# Varying an antibody Fv against an actinomycete acyl carrier protein

The target, an acyl carrier protein from Actinomycetes (residues unprefixed): MGHETDDAVVAALVEIVSCVMGIPTDKVRTDASFQNSLNIDSIGMLEVVLGIESRLQVSIPDAEIRRFADGSIEDAATWIRNELRLQGSGSREAPRSDGRGR

The starting Fv (heavy chain H:, light chain L:, each numbered sequentially): VH: EVQLVQSGGGLVKPGGSLRLSCAASGITLSDYDMSWVRQAPGKGLEWVSVILRGGYTKYADSVKGRFTISRDNSKNTLYLQMNSLRAEDTAVYYCARVGTYEGDAVGFDYWGQGTLVTVSS VL: DIQMTQSPSSLSASVGDRVTITCRASQSIGKALNWYQQKPGKAPKLLIYAADNLESGVPSRFSGSGSETEFTLTISSLHPDDFATYYCQQFDYGSLFTFGQGTKVEIK

Predicted starting complex, target first:
């Protein structure tokens, strides 16, 4: 309970995306896909992911970058919140999802 | 005119260290994402590392933990610190700029001349 | 990790020939593919970005095509200056900047 909440994760993501896109935080749509709606390219997505890792103290596997790019801030927040919970508990459950279509 | 002038290569024993430099003119390095790419003698190109204009860095798995990319904005110079060098690190090392066109990244559009690093007993 | 496979590894051709080089990605990368030319002792030169966009100053005899997993570089009529090694490069999320193994184009 003393770490990241869903609201705090979303707020951090909005700030990171705001910096990457060069737009005000209130213009960042949290339900818009990074790649298809926000038009963040592959280098921009790398900036988002590295910013997330630095700001939120989470490790994001390279394989997850595409999943993030296809999704939204809300989708990313869900994944990050769960990852923080698993890392904070000292227990890691790692079911691979092969149905994502990579 | 954009120029990337490299220095700092040479012969080093396994386990040793070298720092490569890439001095830029005609651009401000901090405005661009910058990369190192290497090529072993007679082999193909291999990406090594990138530093983003925001300061974040990423590395190929083969060099992670041993190499550090950095830049000094006051000298407009990109660096690659290479530690714990191995024979398989022997290559010509290139610095390269990630180009942009209308806000989109378009690949490595400017390259340094290359610097040979030889790791041998 | 995305693997990039070029074919052929080398080819021999005469001035004036049409040359086609292919690149296959191990998973879909959309149009995030670049082509580079490299001559001995020189740094690579960007030819094509985003699969089919010609870089400034590159002769129009060069063209790129393809998407997802299959990509082609075509030289419509080979010039003496075109004998070189060509590399494809994926430029997409998750496996940054992976190069193909190269295709050497030699004089016949």
């Amino acid at each position: 309970m003393g770490h990241e909440t869903d609201d705090a994760v979303v707020a951090a993501l909005v700030e990171i995306v705001s910096c990457v896109m060069g737009i005000p935080t209130d213009k960042v749509r949290t339900d818009a896909s990074f790649q298809n709606s926000l038009n963040i390219d592959s280098i921009g997505m790398l900036e988002v992911v590295l910013g997330i890792e630095s700001r939120l103290q989470v490790s994001i596997p390279d394989a997850e970058i595409r999943r993030f790019a296809d999704g939204s801030i809300e989708d990313a927040a869900t994944w990050i919140r769960n990852e923080l919970r698993l890392q904070g508990s000292g227990s890691r459950e790692a079911p691979r999802s092969d149905g994502r279509g990579r | 005119e954009v120029q990337l002038v490299q220095s700092g290569g040479g012969l080093v024993k396994p386990g040793g260290s070298l720092r490569l430099s890439c001095a830029a003119s005609g651009i401000t390095l901090s405005d661009y994402d910058m990369s190192w790419v290497r090529q072993a003698p007679g082999k193909g190109l291999e990406w090594v590392s990138v530093i983003l204009r925001g300061g974040y860095t990423k590395y190929a798995d083969s060099v992670k933990g041993r190499f550090t990319i950095s830049r000094d904005n006051s000298k407009n110079t990109l660096y690659l610190q290479m530690n714990s060098l191995r024979a398989e690190d022997t290559a010509v090392y290139y610095c390269a700029r990630v180009g942009t066109y209308e806000g989109d990244a378009v690949g490595f559009d400017y390259w340094g001349q290359g610097t040979l690093v030889t790791v041998s007993s | 990790d995305i693997q990039m496979t070029q074919s052929p590894s080398s080819l021999s051709a005469s001035v004036g020939d049409r040359v086609t080089i292919t690149c296959r990605a191990s998973q879909s990368i959309g149009k995030a593919l670049n082509w580079y030319q490299q001559k001995p002792g020189k740094a690579p030169k960007l030819l094509i970005y985003a699969a089919d966009n010609l870089e400034s100053g590159v002769p129009s005899r060069f063209s790129g095509s393809g998407s997802e997993t299959e990509f082609t570089l075509t030289i419509s009529s080979l010039h003496p200056d075109d004998f070189a090694t060509y590399y494809c490069q994926q430029f997409d999320y998750g496996s940054l900047f992976t190069f193909g193994q190269g295709t050497k184009v030699e004089i016949k």

Every structure and binding outcome here was computed, and none was measured.

## 1. H:V50->K/L:G94->D

H:V50 in CDR-H2 grazed target L46, while L:G94 in CDR-L3 brushed D62 and I65. The variant was predicted to reduce affinity, so the starting design remained the parent. No reliable pose emerged. Lysine beside hydrophobic L46 or aspartate near acidic D62 could have been responsible.

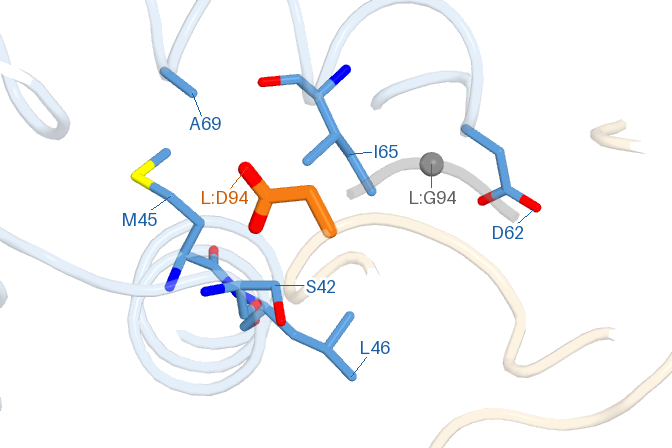
L:G94->D overlaid on the parent's pose near target L46, D62 and I65, with the old side chain gray, the new one orange and target residues blue. In every panel, a dashed line is a polar contact in that particular model; the discussion ignores those that don't recur across predictions.

## 2. H:A105->N

In CDR-H3, H:A105 hydrogen-bonded through its backbone to target D41 and rested against I43. With asparagine there, the Fv was expected to bind worse, and the parent stayed. The complex was too uncertain to interpret, though a longer polar side chain may have suited I43 poorly.

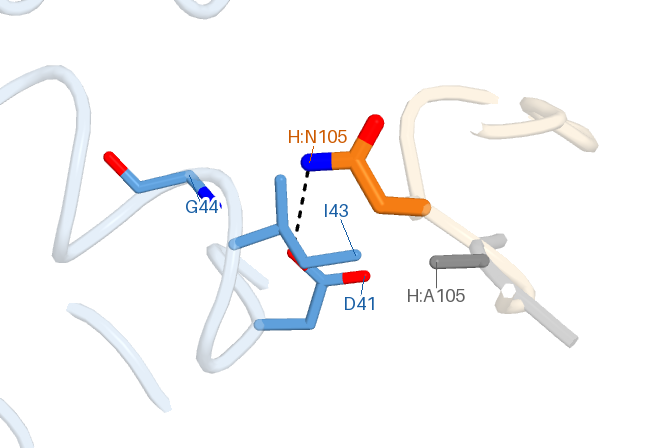
H:A105->N with target D41, I43 and G44.

## 3. H:D104->N/L:Y93->E

H:D104 lay near the like charge of target D41. L:Y93 hydrogen-bonded to the I40 backbone and packed against D41, S42, M45, I65, R66 and A69. All told, the variant bound more strongly in the prediction and became the parent.

Neutral H:N104 lightly touched N39 and D41. L:E93 kept much of the packing, hydrogen-bonded to S42 and formed a salt bridge with R66, although it approached acidic D70. Relieved repulsion, the new polar contacts or both may have helped.

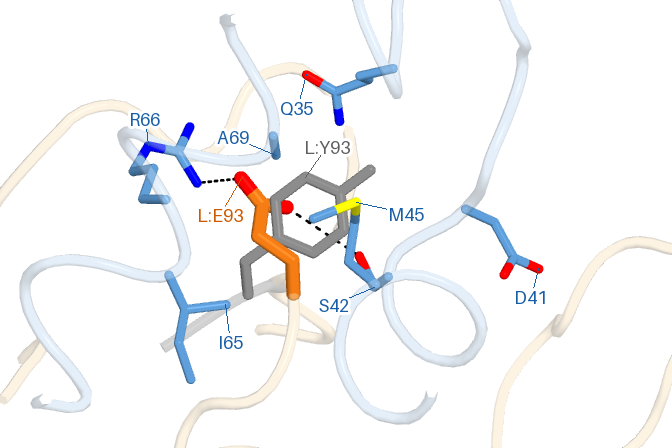
L:Y93->E with target S42, M45, I65 and R66.

## 4. H:K58->S/L:E93->Y

H:K58 in CDR-H2 lay against target L46 and paired with D62, while L:E93 engaged S42 and R66. Together, the mutations severely impaired predicted binding and were dropped. The model found no dependable pose. Both residues had formed salt bridges, and either loss might have mattered.

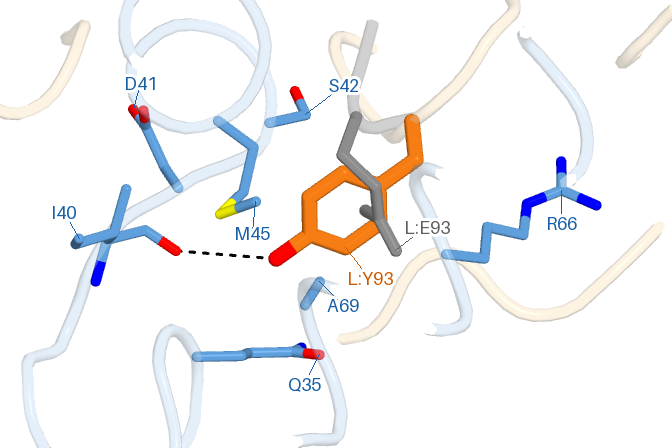
L:E93->Y with target I40, S42, M45 and R66.

## 5. L:F91->Y

L:F91 in CDR-L3 made a backbone hydrogen bond to target S42 and packed against I43. Bearing tyrosine, the Fv was predicted to bind far less strongly, and the parent was kept. Without a trustworthy pose, the cost of the added hydroxyl went unexplained.

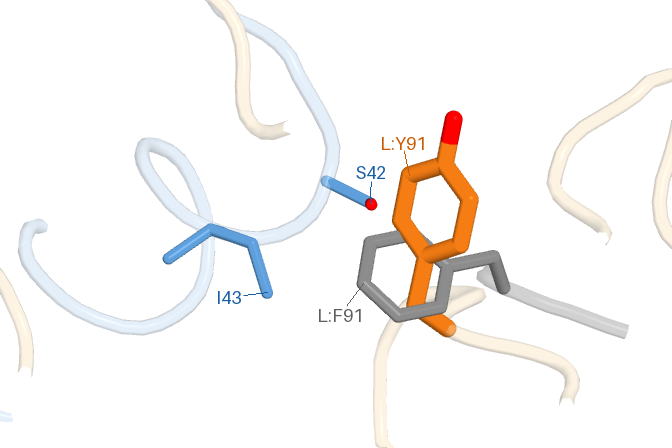
L:F91->Y with target S42 and I43.

## 6. L:F91->Y/L:E93->Y

In the parent, L:F91 contacted target S42 and I43, and L:E93 held its bonds to S42 and R66. The computed outcome was strongly positive for binding, making this variant the parent.

L:Y91 kept the S42 backbone bond but no longer packed against I43. L:Y93 regained the I40 bond and spread across Q35, I40, D41, S42, M45, R66 and A69. Elsewhere, L:S28 lost its backbone bond to R66, and H:D33 approached acidic E47. Only L:93 distinguished this variant from variant 5, suggesting that L:Y91 depended on having tyrosine there.

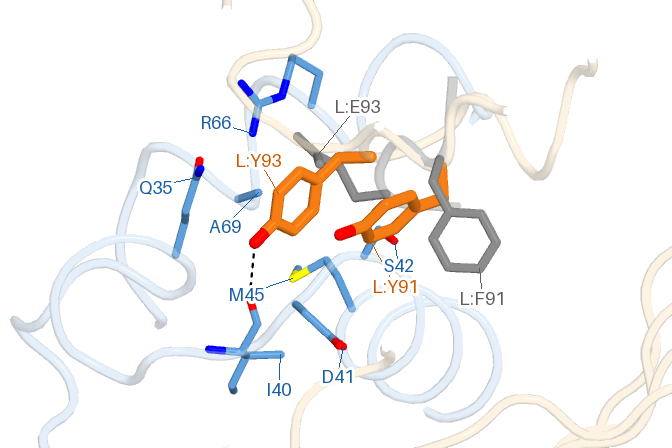
L:F91->Y/L:E93->Y with target Q35, I40, S42 and R66.

## 7. H:Y56->I/H:G103->E

H:Y56 in CDR-H2 covered target E47, L50 and G51 along a helix, and H:G103 in CDR-H3 skimmed D41. This pair sharply reduced predicted affinity and was discarded. No convincing complex formed. Glutamate may have repelled D41, or branched isoleucine may have fitted the helix poorly.

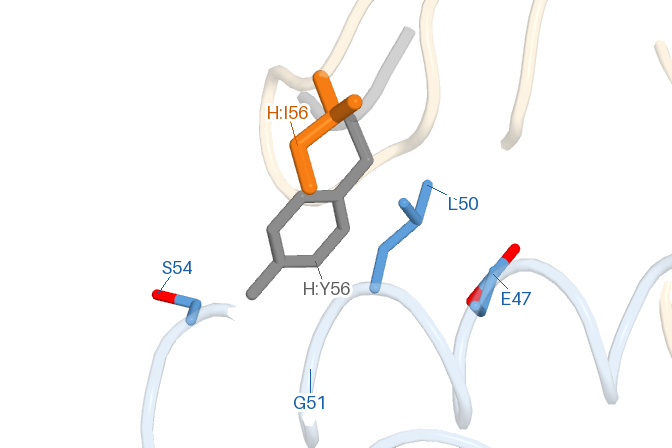
H:Y56->I with target E47, L50, G51 and S54.

## 8. H:R53->K/H:K58->S

H:R53 in CDR-H2 made only glancing contact with target E47, whereas H:K58 engaged L46 and D62. With these mutations, the Fv was expected to bind much worse, so the parent stood. The pose was unresolved. H:K58->S had also featured in variant 4, which cast suspicion on losing the D62 salt bridge without isolating it.

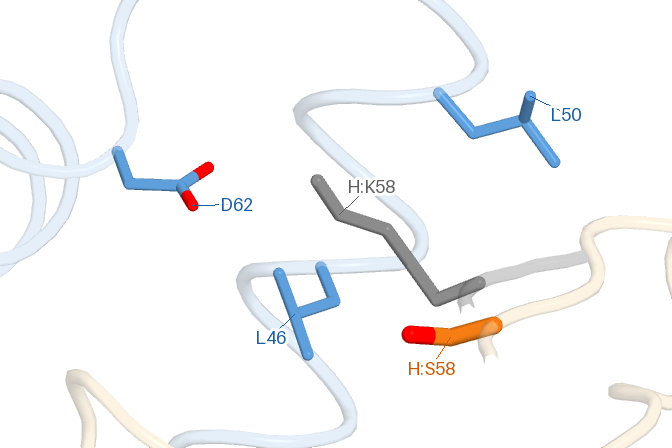
H:K58->S with target L46, L50 and D62.

## 9. H:T57->I/L:Y93->E

H:T57 in CDR-H2 just reached target L50, while L:Y93 spanned the I40 loop and neighboring helices. Overall, the variant bound far more weakly in the model and was set aside. It yielded no reliable pose. As in variant 5, L:E93 may have been incompatible with L:Y91, though H:I57 could have contributed.

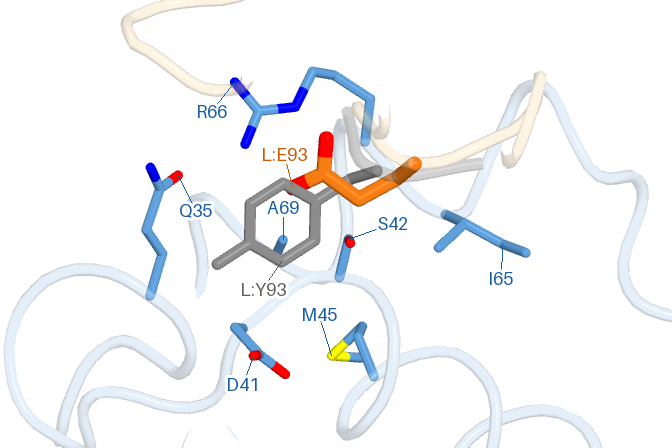
L:Y93->E overlaid on the parent's pose near target S42, M45 and R66.

## 10. H:T100->S

H:T100 in CDR-H3 had no persistent contact with the target. Introducing serine improved predicted binding, and the variant became the parent. H:S100 made no lasting contact either, so the interface did not explain the gain. Removing a methyl group might have let the loop settle differently.

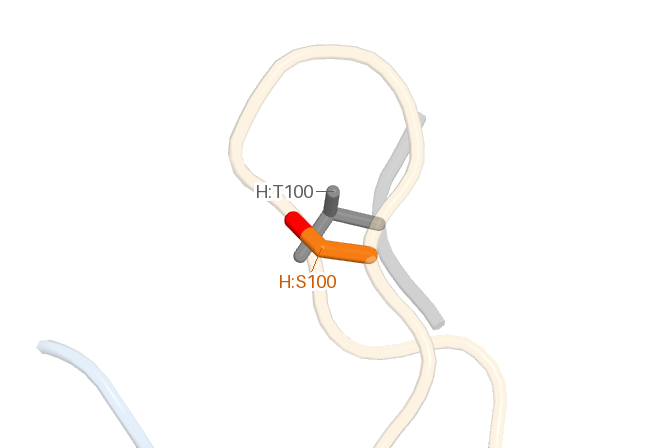
H:T100->S, with no target residue close enough to draw.

## 11. L:Y93->F

L:Y93 packed against target Q35, D41, S42, M45, R66 and A69, and hydrogen-bonded to the I40 backbone. Carrying phenylalanine, the Fv was predicted to bind much less strongly, and tyrosine stayed. L:F93 preserved the packing and added I65, but lost the I40 bond. In this parent, the hydroxyl apparently supplied an anchor that packing could not replace.

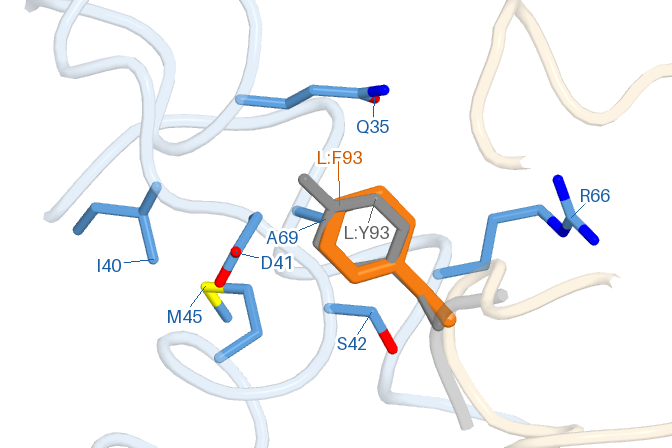
L:Y93->F with target Q35, I40, M45 and R66.

## 12. H:V50->S/H:Y56->W

H:V50 sat at the edge of target L46, and H:Y56 lay over E47, L50 and G51. The computed result was strongly negative for binding, leaving the parent in place. No pose was credible. Tryptophan may have crowded the helix, or serine may have weakened the hydrophobic surroundings of L46.

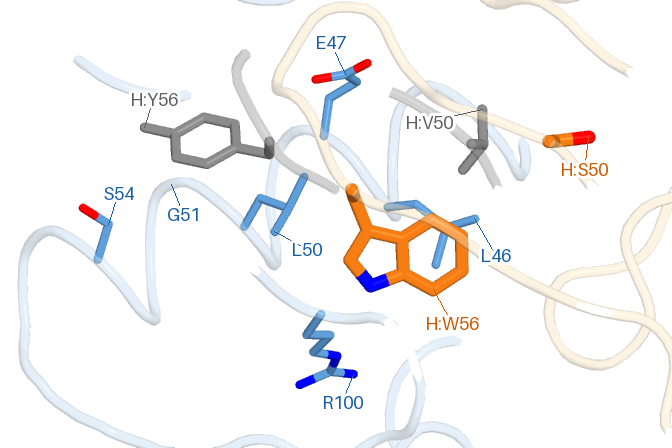
H:V50->S/H:Y56->W with target L46, E47, L50 and G51.

## 13. H:Y56->L/H:A105->T

H:Y56 rested on target E47, L50 and G51, and H:A105 made its backbone bond to D41. The variant was roughly neutral for predicted affinity and was not adopted.

H:L56 packed only against L50. H:T105 kept the backbone bond, added side-chain hydrogen bonding to D41 and packed against I43, while H:D33 no longer sat close to E47. These gains may have offset the reduced helix coverage.

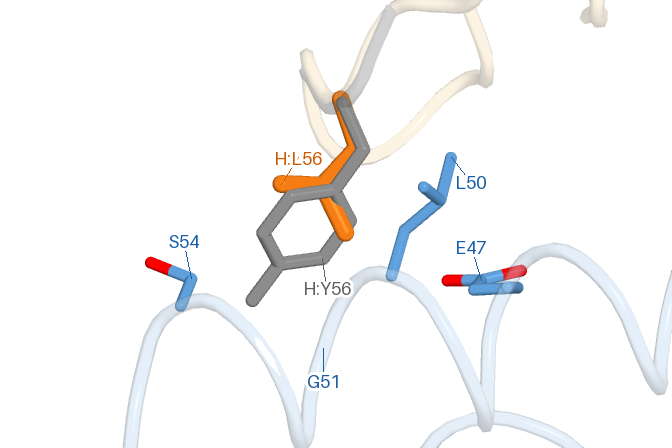
H:Y56->L with target E47, L50, G51 and S54.

## 14. H:D33->E/L:L96->I

H:D33 in CDR-H1 faced the like charge of target E47, and L:L96 in CDR-L3 packed against L46. With both mutations, the Fv was expected to bind about equally well, and the parent was retained.

H:E33 reached I43 but remained near E47, and L:I96 still met L46. H:T57 gained a backbone bond to R102 at the target's C-terminus. Preserving charge and hydrophobicity probably left the balance intact.

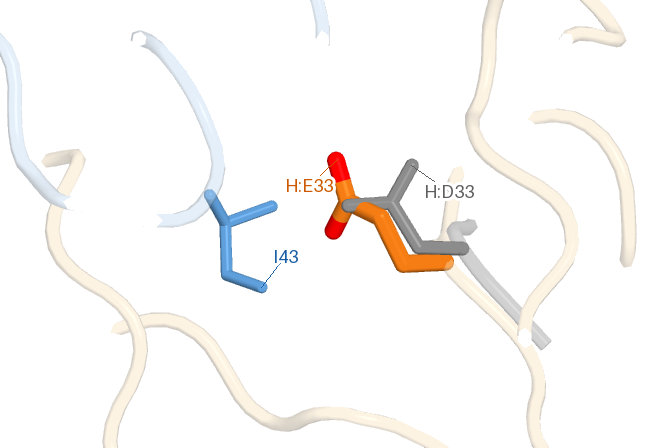
H:D33->E with target I43.

## 15. L:Y93->H

L:Y93 combined broad packing with its bond to target I40. The histidine variant bound far more weakly in the prediction and was not kept. L:H93 touched Q35, R66 and A69 but lost I40, D41, S42 and M45. Its smaller ring was probably too short to span the site.

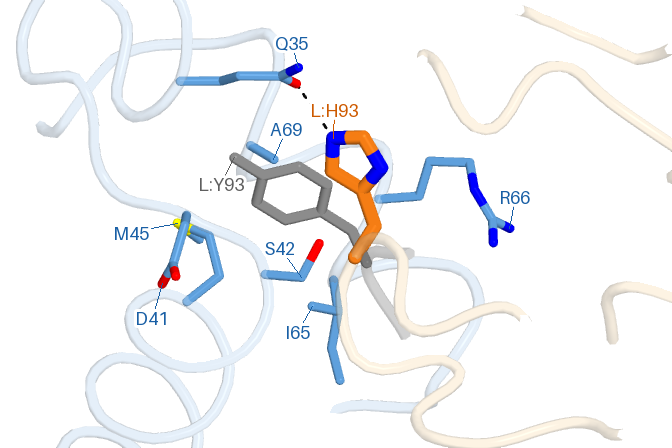
L:Y93->H with target Q35, M45, R66 and A69.

## 16. H:D33->T/L:G94->M

H:D33 sat near acidic target E47, and L:G94 lay lightly against D62 and I65. These mutations greatly impaired predicted binding, so the parent remained.

H:T33 hydrogen-bonded to E47, which also gained a salt bridge from H:R53. L:M94 packed against R66, and L:Y93 added I65 packing and a bond to the R66 backbone. However, H:K58 lost both L46 and D62, and H:Y56 lost E47. Methionine's bulk may have shifted the interface, at a cost the new contacts could not repay, but neither mutation was tested alone.

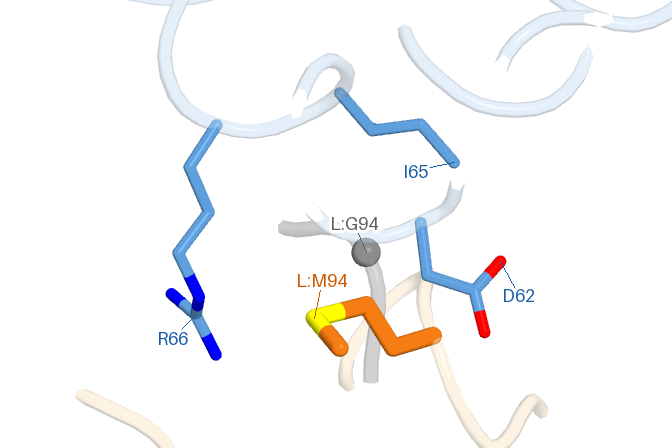
L:G94->M with target D62, I65 and R66.

## 17. L:Y93->R

L:Y93 linked the target's I40 backbone to a surface including M45, R66 and A69. Bearing arginine, the Fv was predicted to bind far less strongly, and the parent was kept. No dependable pose resulted. A flexible positive side chain may have been repelled by R66 while failing to replace the ring.

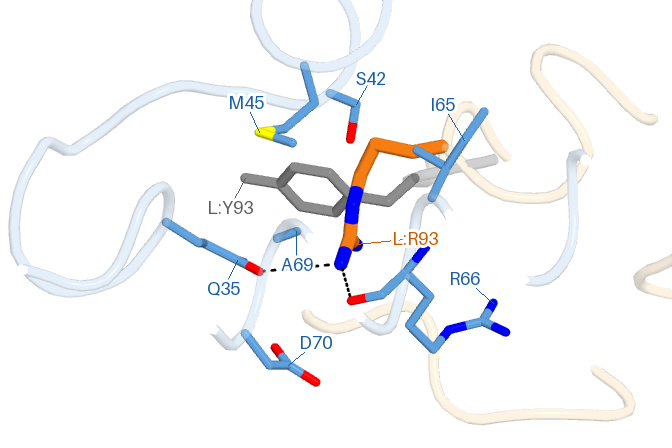
L:Y93->R with target M45, R66, A69 and D70.

## What the target favors

The best design was variant 10, carrying H:T100->S/H:D104->N/L:F91->Y. It had a confidently modelled interface and was predicted to bind far better than the starting Fv.

Its sequence: VH: EVQLVQSGGGLVKPGGSLRLSCAASGITLSDYDMSWVRQAPGKGLEWVSVILRGGYTKYADSVKGRFTISRDNSKNTLYLQMNSLRAEDTAVYYCARVGSYEGNAVGFDYWGQGTLVTVSS VL: DIQMTQSPSSLSASVGDRVTITCRASQSIGKALNWYQQKPGKAPKLLIYAADNLESGVPSRFSGSGSETEFTLTISSLHPDDFATYYCQQYDYGSLFTFGQGTKVEIK

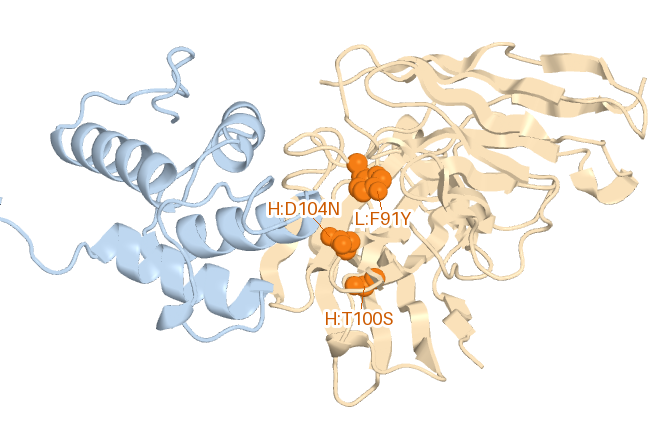
The final complex, with the target pale blue, the Fv pale orange and side chains differing from the start as orange spheres.

The predictions favored tyrosine at L:93 above all, providing broad packing and a hydrogen bond to the target's I40 backbone. Alongside L:Y91, they disfavored phenylalanine, histidine, arginine and glutamate there. Glutamate featured in a gain only with L:F91, so these positions were best chosen together.

The favored design placed hydrophobic side chains on the target helix: H:L52 and L:L96 against L46, L:F97 against I43, and H:Y56 over L50 and G51. H:K58 and L:D92 supplied complementary charges for D62 and R66, while the backbones of H:A105 and L:Y91 bonded to D41 and S42. The predictions also favored serine at H:100 and, less certainly, neutral asparagine at H:104.

They argued against asparagine at H:105, although threonine appeared tolerable. On evidence from paired mutations only, they also discouraged losing H:K58, replacing H:V50 with polar residues, enlarging L:G94, putting isoleucine or tryptophan at H:56, and adding negative charge near target D41.